# Changes to an antibody Fv against an Enterobacteriaceae excisionase family protein

Target, an excisionase family protein from Enterobacteriaceae: MAAPQVVYNVGWVVGEGLMALTGLPKRQLKAYRQERWIEGVHFKRVPAKENAEIERATIWYFYPLIDQFIQDA

Starting Fv, numbered sequentially along each chain: VH: EVQLVQSGAEVKKPGASVKVSCKASGYKFTFFFIYWVRQAPGQGLEWIGEIDPKDGDANFNEKFKSRATLTVDTSTSTAYLELSSLRSEDTAVYYCARLFINDYWGQGTLVTVSS VL: DIQMTQSPSSLSASVGDRVTITCKASQNIGLFVAWFQQKPGKAPKGLIRSVSILFSGVPSRFSGSGSGTDFTLTISSLQPEDFATYYCQQFKDDPVTFGQGTKVEIK

Computed backbone of the complex, before any changes:
């Protein structure tokens, strides 16, 4: 009997984590963020420090919705 | 189901050009990159380049950059590889693929370059 | 460019054998390696992504391990349908590059 569980608790990951989970190369991930995914839905920018400029923020991706986006495509 | 169907085999002379087509079906064509990979007889796999069908932006292995052109036609869900100034060492099976996440490959197109 | 070097170039094994194929990257590529199987006359087929994650439908006798520069594909009990050529691939940086391949022949 195969193990019945899948990992359900993967939520927010940074770009290298998303590359590992999906197998997406960096260039393809960037294109998706820029042209296919929606800020506030599929990803968000999190400043390294409170009040840091948003443009220097780390980008976090919400894996469940990205996985759903890929499945729906 | 996802399918990538390529154009048929080609025989070319040195110095000519070839254009290989790759018709996609079973998914939203503009959502995924199309990758081009070739394999010379008895040799391994060699990445040629990739194209984003949403905007036509392409990226190439530097080895091919001066001779390769990648395009798409979104109305027919078809990607194209054109390789110019052919030489005998360009004899290979050329594949289109939708890679990473899940992989789907075309059946391959043999291009033979001989005098 | 990141060079991927496989060993061995070829091997012969019997059904039921444990087979190990290695791949060495010319620089640290973290976890960003994939493995492909190609049977004669067919397009390649993905087996493993990101070191150890099996693609859907790939039998559990296939496994992967490694990190950094040294990676391994293992077939725990070789089956007749497993004779093929196997390729590793890095996707850390452009250009995407493949190992030269390892041909697995069954006696």
């Amino acid at each position: 009997m195969a193990a019945p569980q899948v990992v359900y608790n993967v939520g927010w990951v940074v770009g290298e984590g998303l590359m590992a989970l999906t197998g997406l190369p960096k260039r393809q991930l960037k294109a998706y963020r820029q042209e296919r995914w929606i800020e506030g839905v599929h990803f968000k920018r999190v400043p390294a420090k409170e009040n840091a400029e948003i443009e220097r923020a780390t980008i976090w991706y919400f894996y469940p919705l990205i996985d759903q986006f890929i499945q729906d495509a | 189901e996802v399918q990538l169907v390529q154009s048929g085999a080609e025989v070319k002379k040195p110095g000519a050009s070839v254009k290989v087509s790759c018709k996609a079906s079973g998914y939203k064509f503009t959502f995924f990159f199309i990758y081009w990979v070739r394999q010379a007889p008895g040799q391994g796999l060699e990445w040629i380049g990739e194209i984003d069908p949403k905007d036509g932006d392409a990226n190439f292995n530097e080895k091919f950059k001066s001779r390769a052109t990648l395009t798409v036609d979104t109305s027919t869900s078809t990607a194209y590889l054109e390789l110019s100034s052919l030489r005998s060492e360009d004899t290979a099976v050329y594949y289109c693929a939708r890679l990473f996440i899940n992989d789907y490959w075309g059946q391959g197109t043999l291009v033979t370059v001989s005098s | 460019d990141i060079q991927m070097t496989q060993s061995p170039s070829s091997l012969s094994a019997s059904v039921g054998d444990r087979v190990t194929i290695t791949c060495k990257a010319s620089q640290n590529i973290g976890l960003f390696v994939a493995w492909f199987q190609q049977k004669p006359g067919k397009a390649p087929k993905g087996l493993i992504r990101s070191v150890s994650i099996l693609f859907s439908g790939v039998p559990s006798r296939f496994s992967g391990s490694g990190s950094g520069t040294d990676f391994t594909l293992t077939i725990s009990s070789l089956q007749p349908e497993d004779f093929a050529t196997y390729y590793c691939q890095q996707f850390k940086d452009d250009p995407v590059t493949f190992g030269q391949g390892t041909k697995v022949e069954i006696k």

All structures and outcomes here were predicted by computation, and none was measured.

## VH p.Phe31Tyr

VH Phe31 lay against target Phe69 and Ala73, and its backbone hydrogen-bonded to target Tyr32 and Arg36. With the binder modified through p.Phe31Tyr, predicted affinity held about steady, and the starting Fv remained the working design. Tyrosine kept all of these contacts except the bond to Arg36, so its hydroxyl apparently added little.

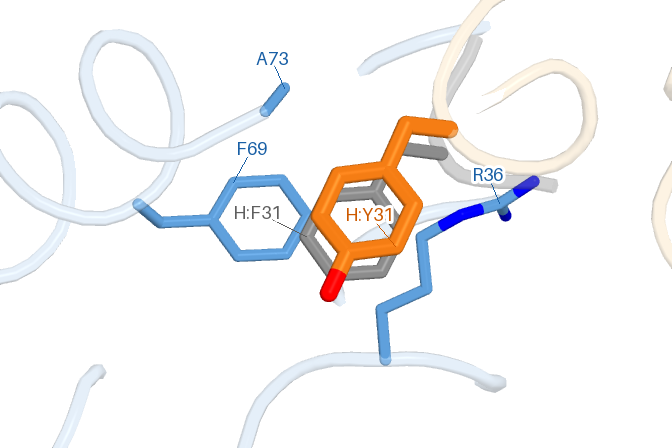
VH p.Phe31Tyr near target Arg36, Phe69 and Ala73, with the old side chain gray, the new one orange and target residues blue. In every panel, a dashed line is a polar contact in that particular model; the text follows the consensus of the predictions, so the two can differ.

## VH p.Phe33Tyr and VL p.Phe91Asn

VH Phe33 touched target Arg27, Gln28 and Ala31, while VL Phe91 covered the target's Gly23–Pro25 loop. This mutant's predicted affinity was lower than the working design's. It could not be placed reliably on the target. Losing the ring over the loop was a plausible cause, but neither change was tested alone.

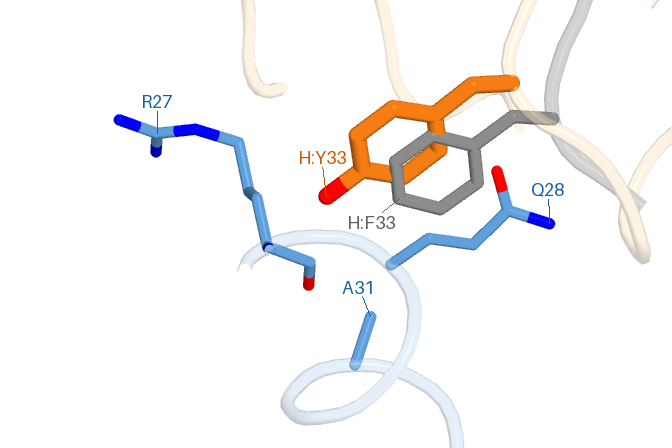
VH p.Phe33Tyr with target Arg27, Gln28 and Ala31.

## VH p.Asp52Phe and VL p.Phe32Gly

VH Asp52 formed a salt bridge with target Arg36, and VL Phe32 rested on target Glu16, Met19 and Ala20. The computed effect of replacing both was roughly neutral, and neither change was kept. VH Phe52 met target Ala31 and Glu35, whereas the glycine made no lasting contact. Gains and losses may have offset each other.

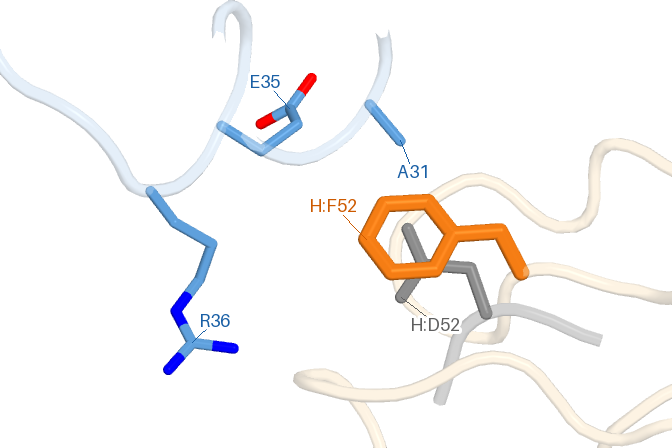
VH p.Asp52Phe with target Ala31, Glu35 and Arg36.

## VH p.Phe31Leu and VH p.Asp52Pro

These changes replaced the ring against target Phe69 and Ala73 and the acid paired with target Arg36. Adding them was predicted to weaken binding. No dependable bound structure emerged, though proline might have distorted CDR-H2, or leucine might have filled the ring's place poorly.

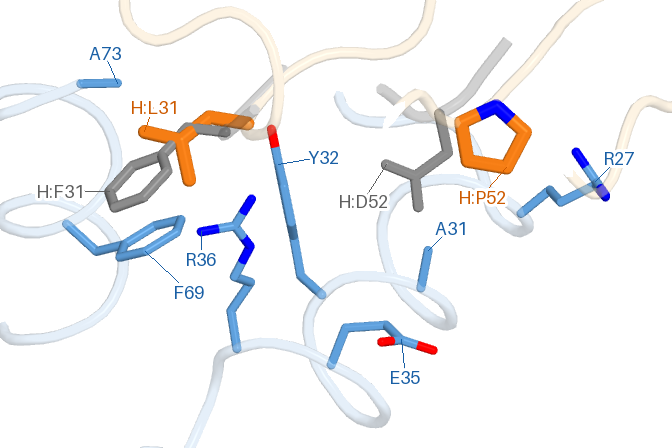
VH p.Phe31Leu and p.Asp52Pro with target residues including Tyr32, Arg36, Phe69 and Ala73.

## VL p.Phe32Leu

VL Phe32 sat on the target helix bearing Glu16, Met19 and Ala20. The modelled complex with leucine there was tighter, and this mutant became the working design. Leucine touched the same residues, and VL Lys92 gained a salt bridge to target Glu16, although VH Ile101 lost its hold on target Thr22. The smaller side chain may have kept the helix covered while letting the lysine approach.

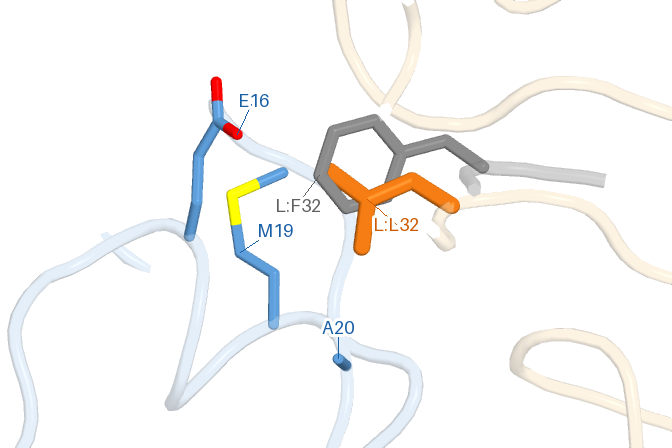
VL p.Phe32Leu with target Glu16, Met19 and Ala20.

## VH p.Phe32Leu and VL p.Lys92Tyr

VH Phe32 touched target Ala73, and VL Lys92 paired with target Glu16. With both modified, predicted affinity stayed about level, and the working design stood. VH Leu32 reached target Tyr32 as well as Ala73, while VL Tyr92 only grazed target Glu16, Met19 and Lys26. Extra VH contact perhaps made up for the lost salt bridge.

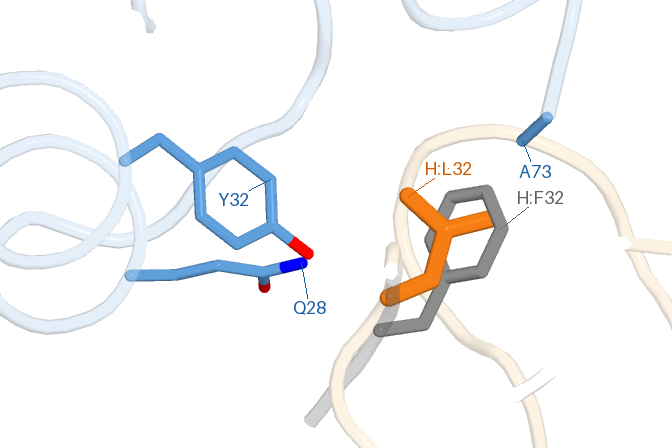
VH p.Phe32Leu with target Gln28, Tyr32 and Ala73.

## VH p.Asp52Phe

VH Asp52 paired with target Arg36 but also sat near the like charge of target Glu35. The phenylalanine mutant's computed affinity seemed the same as the working design's, so it was set aside. The ring lay against target Ala31, Tyr32 and Glu35. New packing and relief of repulsion probably just repaid the salt bridge.

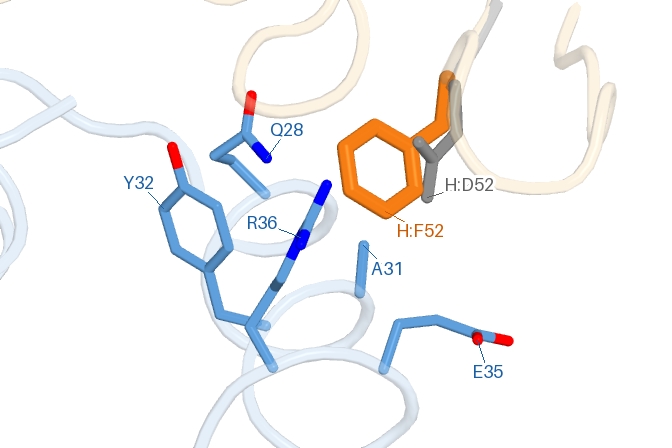
VH p.Asp52Phe with target Gln28, Ala31, Tyr32, Glu35 and Arg36.

## VH p.Asp52Phe and VH p.Leu99Ile

The acid paired with target Arg36 was replaced again, along with VH Leu99, which only brushed target Gln28. The predicted effect was about neutral, and the pair was not retained. VH Phe52 packed as before, and isoleucine remained just as marginal, so moving its branch apparently offered nothing.

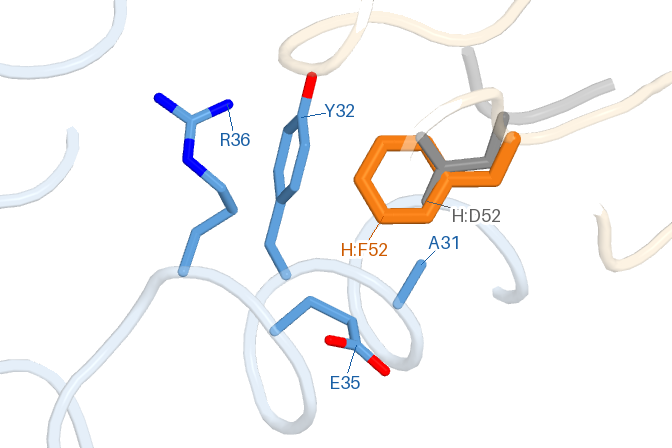
VH p.Asp52Phe with target Ala31, Tyr32, Glu35 and Arg36.

## VH p.Glu50Ile and VL p.Ser50Thr

VH Glu50 formed a salt bridge with target Arg27, while VL Ser50 touched target Ala20 and hydrogen-bonded to its backbone. Adding both changes made modelled binding weaker. The mutant's position on the target was uncertain. Isoleucine could not pair with arginine, and threonine's methyl might have crowded the helix, so either could have contributed.

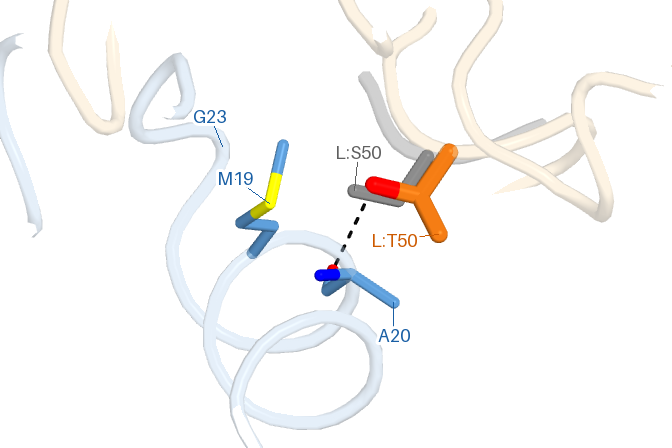
VL p.Ser50Thr with target Met19, Ala20 and Gly23.

## VH p.Asp52Phe and VL p.Phe91Trp

VH Asp52 lay by target Glu35 and Arg36, and VL Phe91 covered target Gly23, Leu24 and Pro25. The mutant complex was predicted to be tighter, and both changes entered the working design. VL Trp91 spanned target Met19, Gly23 and Pro25, while VH Phe52 met target Ala31 and Glu35. Since p.Asp52Phe alone had been neutral, the gain pointed to tryptophan, at least in this pairing. Its larger ring probably helped by bridging loop and helix.

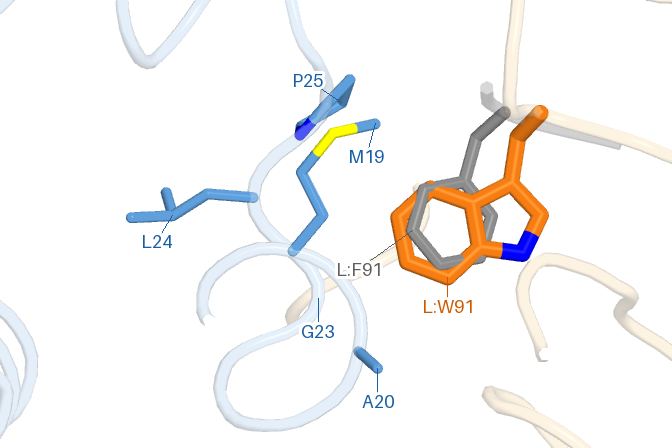
VL p.Phe91Trp with target Met19, Ala20, Gly23, Leu24 and Pro25.

## VH p.Ile101Thr and VL p.Asp93Leu

VH Ile101 rested on target Gly23 and Leu24, bonding backbone to backbone with Gly23, and VL Asp93 paired with target Lys26. After both changes, expected affinity held roughly steady, and neither was kept. Threonine added hydrogen bonds to the target backbone from Thr22 to Leu24, while leucine found no stable partner. The new bonds may have balanced the lost packing and salt bridge.

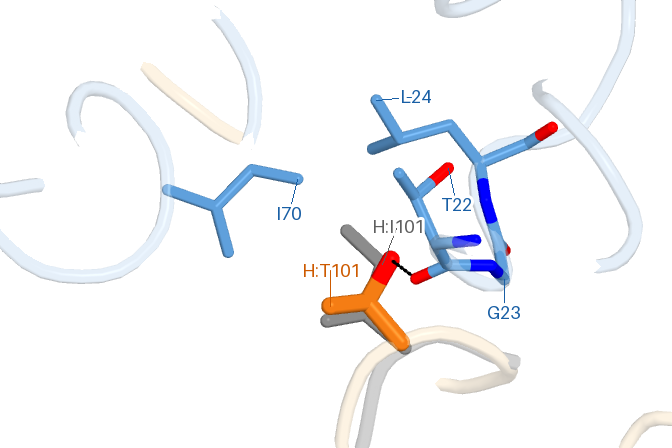
VH p.Ile101Thr with target Thr22, Gly23, Leu24 and Ile70.

## VH p.Phe100Trp and VL p.Leu32Arg

VH Phe100 lay on target Pro25, and VL Leu32 on target Glu16, Met19 and Ala20. This mutant's predicted affinity was far lower than the working design's. Without a trustworthy model of the complex, the cause stayed open. Tryptophan may have been too bulky here, or arginine may have forced a charge against nonpolar Met19 and Ala20.

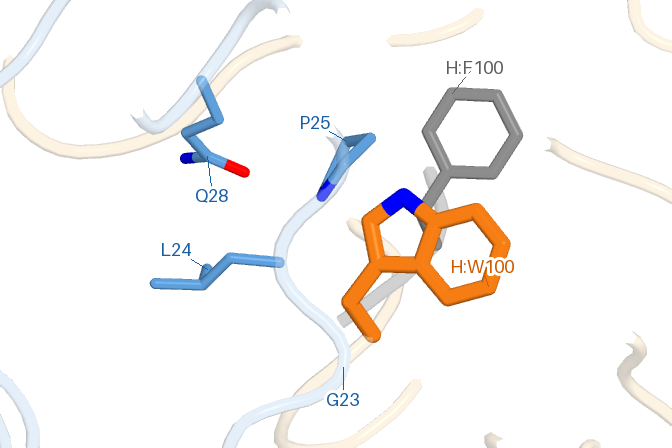
VH p.Phe100Trp with target Gly23, Leu24, Pro25 and Gln28.

## VH p.Phe31Tyr and VH p.Asn59Asp

VH Phe31 leaned on target Arg36, Phe69 and Ala73, and VH Asn59 touched target Arg27. The computed effect of the changes was about neutral, leaving the working design as it was. Both new residues kept the old contacts. Aspartate formed no salt bridge with Arg27, which may explain why its charge brought no benefit.

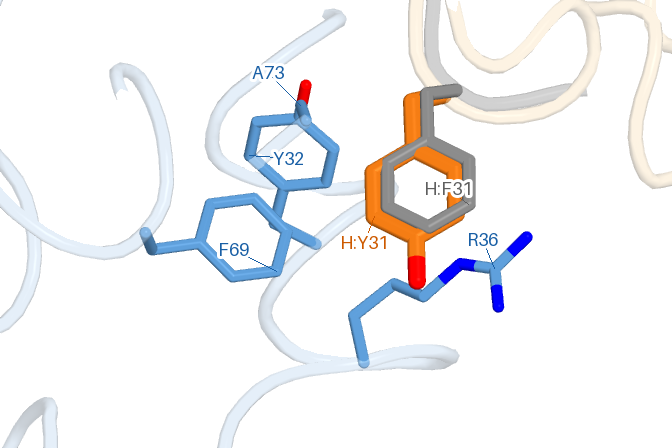
VH p.Phe31Tyr with target Tyr32, Arg36, Phe69 and Ala73.

## VH p.Asp55Asn

VH Asp55 sat against target Glu35, bringing two negative charges together. Adding p.Asp55Asn left predicted binding little different, and the mutant was not adopted. Asparagine hydrogen-bonded to Glu35, but VH Phe31 lost a backbone bond to target Gln28, possibly cancelling the benefit.

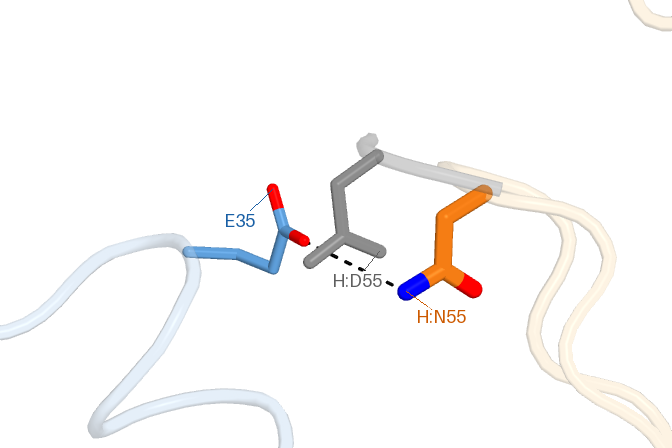
VH p.Asp55Asn with target Glu35.

## VH p.Phe33Trp and VH p.Glu50Ser

VH Phe33 touched target Arg27 and Gln28, bonding to the latter through its backbone, and VH Glu50 paired with Arg27. The modelled mutant complex was less tight than the working design's. Tryptophan kept the packing without the hydrogen bond, and serine made no lasting contact. Losing the salt bridge was a plausible cause, consistent with the p.Glu50Ile mutant, but each mutant carried a second change.

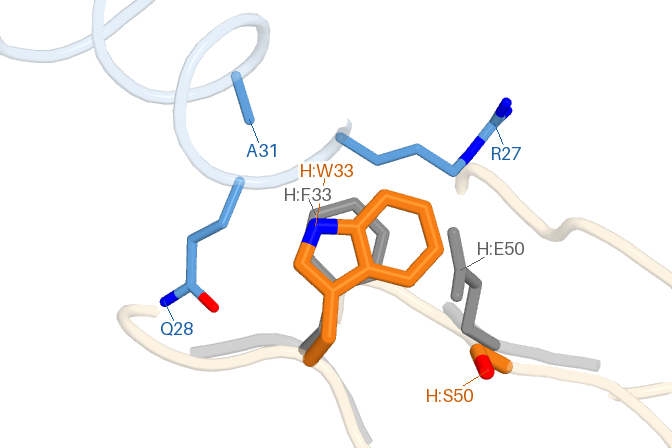
VH p.Phe33Trp and p.Glu50Ser with target Arg27, Gln28 and Ala31.

## VH p.Asp55Asn and VL p.Val96Tyr

VH Asp55 faced target Glu35, while VL Val96 had no consistent target contact. This mutant was predicted to bind more tightly and became the working design. Asparagine again bonded to Glu35, and VL Tyr96 reached target Pro25. As p.Asp55Asn alone had been neutral, tyrosine likely made the difference in this pair, laying an aromatic ring on a proline beyond valine's reach.

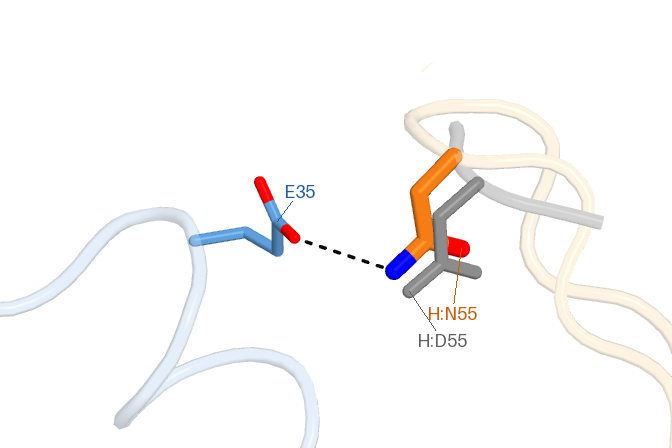
VH p.Asp55Asn beside target Glu35.

## VH p.Tyr35His and VL p.Tyr96Asn

VH Tyr35 skimmed target Pro25 and Gln28, and VL Tyr96 rested on Pro25. With both modified, predicted affinity fell. Neither smaller residue stayed in contact with the target. Uncovering the proline probably outweighed the backbone bonds that VH Phe31 and Phe33 regained with target Gln28.

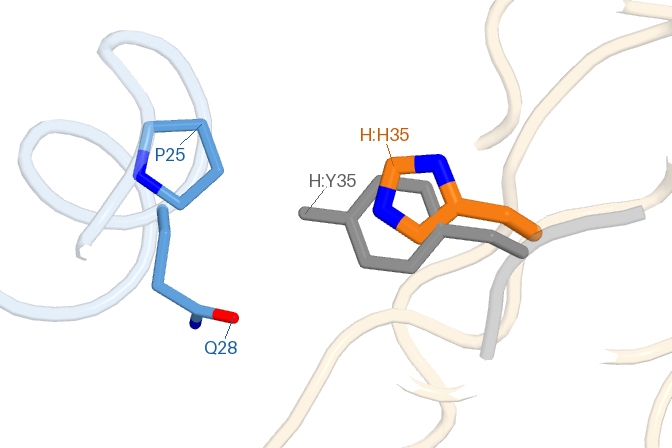
VH p.Tyr35His with target Pro25 and Gln28.

## VH p.Phe32Asn and VL p.Leu31Ile

VH Phe32 touched target Ala73, and VL Leu31 touched target Ala20. The computed effect of the pair was strongly detrimental. Isoleucine kept its contact, while asparagine left Ala73 and hydrogen-bonded to target Tyr32. VH Lys28 also let go of target Asp72 and Ala73, and VH Phe31 of target Phe69. Because leucine had been tolerated at VH 32, a polar residue may have loosened this hydrophobic patch, though that change was not isolated.

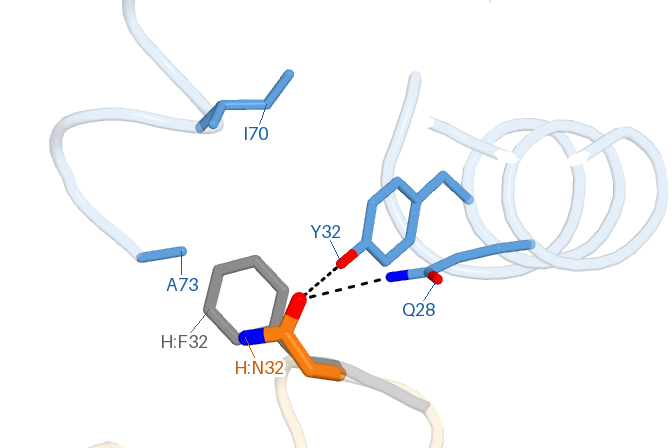
VH p.Phe32Asn with target Gln28, Tyr32, Ile70 and Ala73.

## The final design and what the predictions favored

The best design carried VH p.Asp52Phe and p.Asp55Asn with VL p.Phe32Leu, p.Phe91Trp and p.Val96Tyr. Its predicted binding was far better than the starting Fv's, with moderate confidence in the modelled interface.

Final sequence: VH: EVQLVQSGAEVKKPGASVKVSCKASGYKFTFFFIYWVRQAPGQGLEWIGEIFPKNGDANFNEKFKSRATLTVDTSTSTAYLELSSLRSEDTAVYYCARLFINDYWGQGTLVTVSS VL: DIQMTQSPSSLSASVGDRVTITCKASQNIGLLVAWFQQKPGKAPKGLIRSVSILFSGVPSRFSGSGSGTDFTLTISSLQPEDFATYYCQQWKDDPYTFGQGTKVEIK

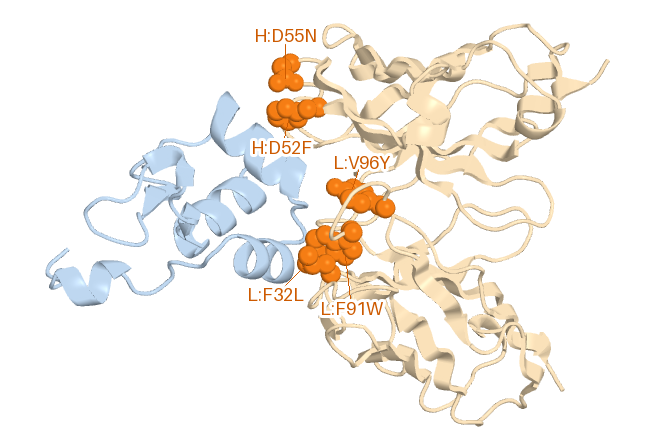
The final complex, with the target pale blue, the binder pale orange and side chains differing from the start as orange spheres.

The predictions favored aromatic cover over the target's Gly23–Pro25 loop, from VL Trp91, VL Tyr96 and VH Phe100, and leucine at VL 32 against target Met19 and Ala20. VL Arg49, VL Ser50 and the backbone of VH Ile101 hydrogen-bonded to the target backbone nearby. The patch at target Phe69 and Ala73 suited an aromatic residue at VH 31 and a hydrophobic one at VH 32. VH Phe33 and Phe52 lined the target helix from Arg27 to Glu35, although neither Phe52 nor the neighboring VH Asn55 helped alone. VL Lys92, Asp93 and Asp94 supplied opposite charges for target Glu16, Lys26 and Arg27, and the first two were replaceable in double mutants.

The predictions disfavored small polar residues at VL 91, VL 96 and VH 32, larger rings at VH 33 and VH 100, arginine at VL 32 and proline at VH 52. They also disfavored removing VH Glu50, although its salt bridge was absent from the final model. Each of these cautions came from paired changes, so the blame on any one residue remained an inference.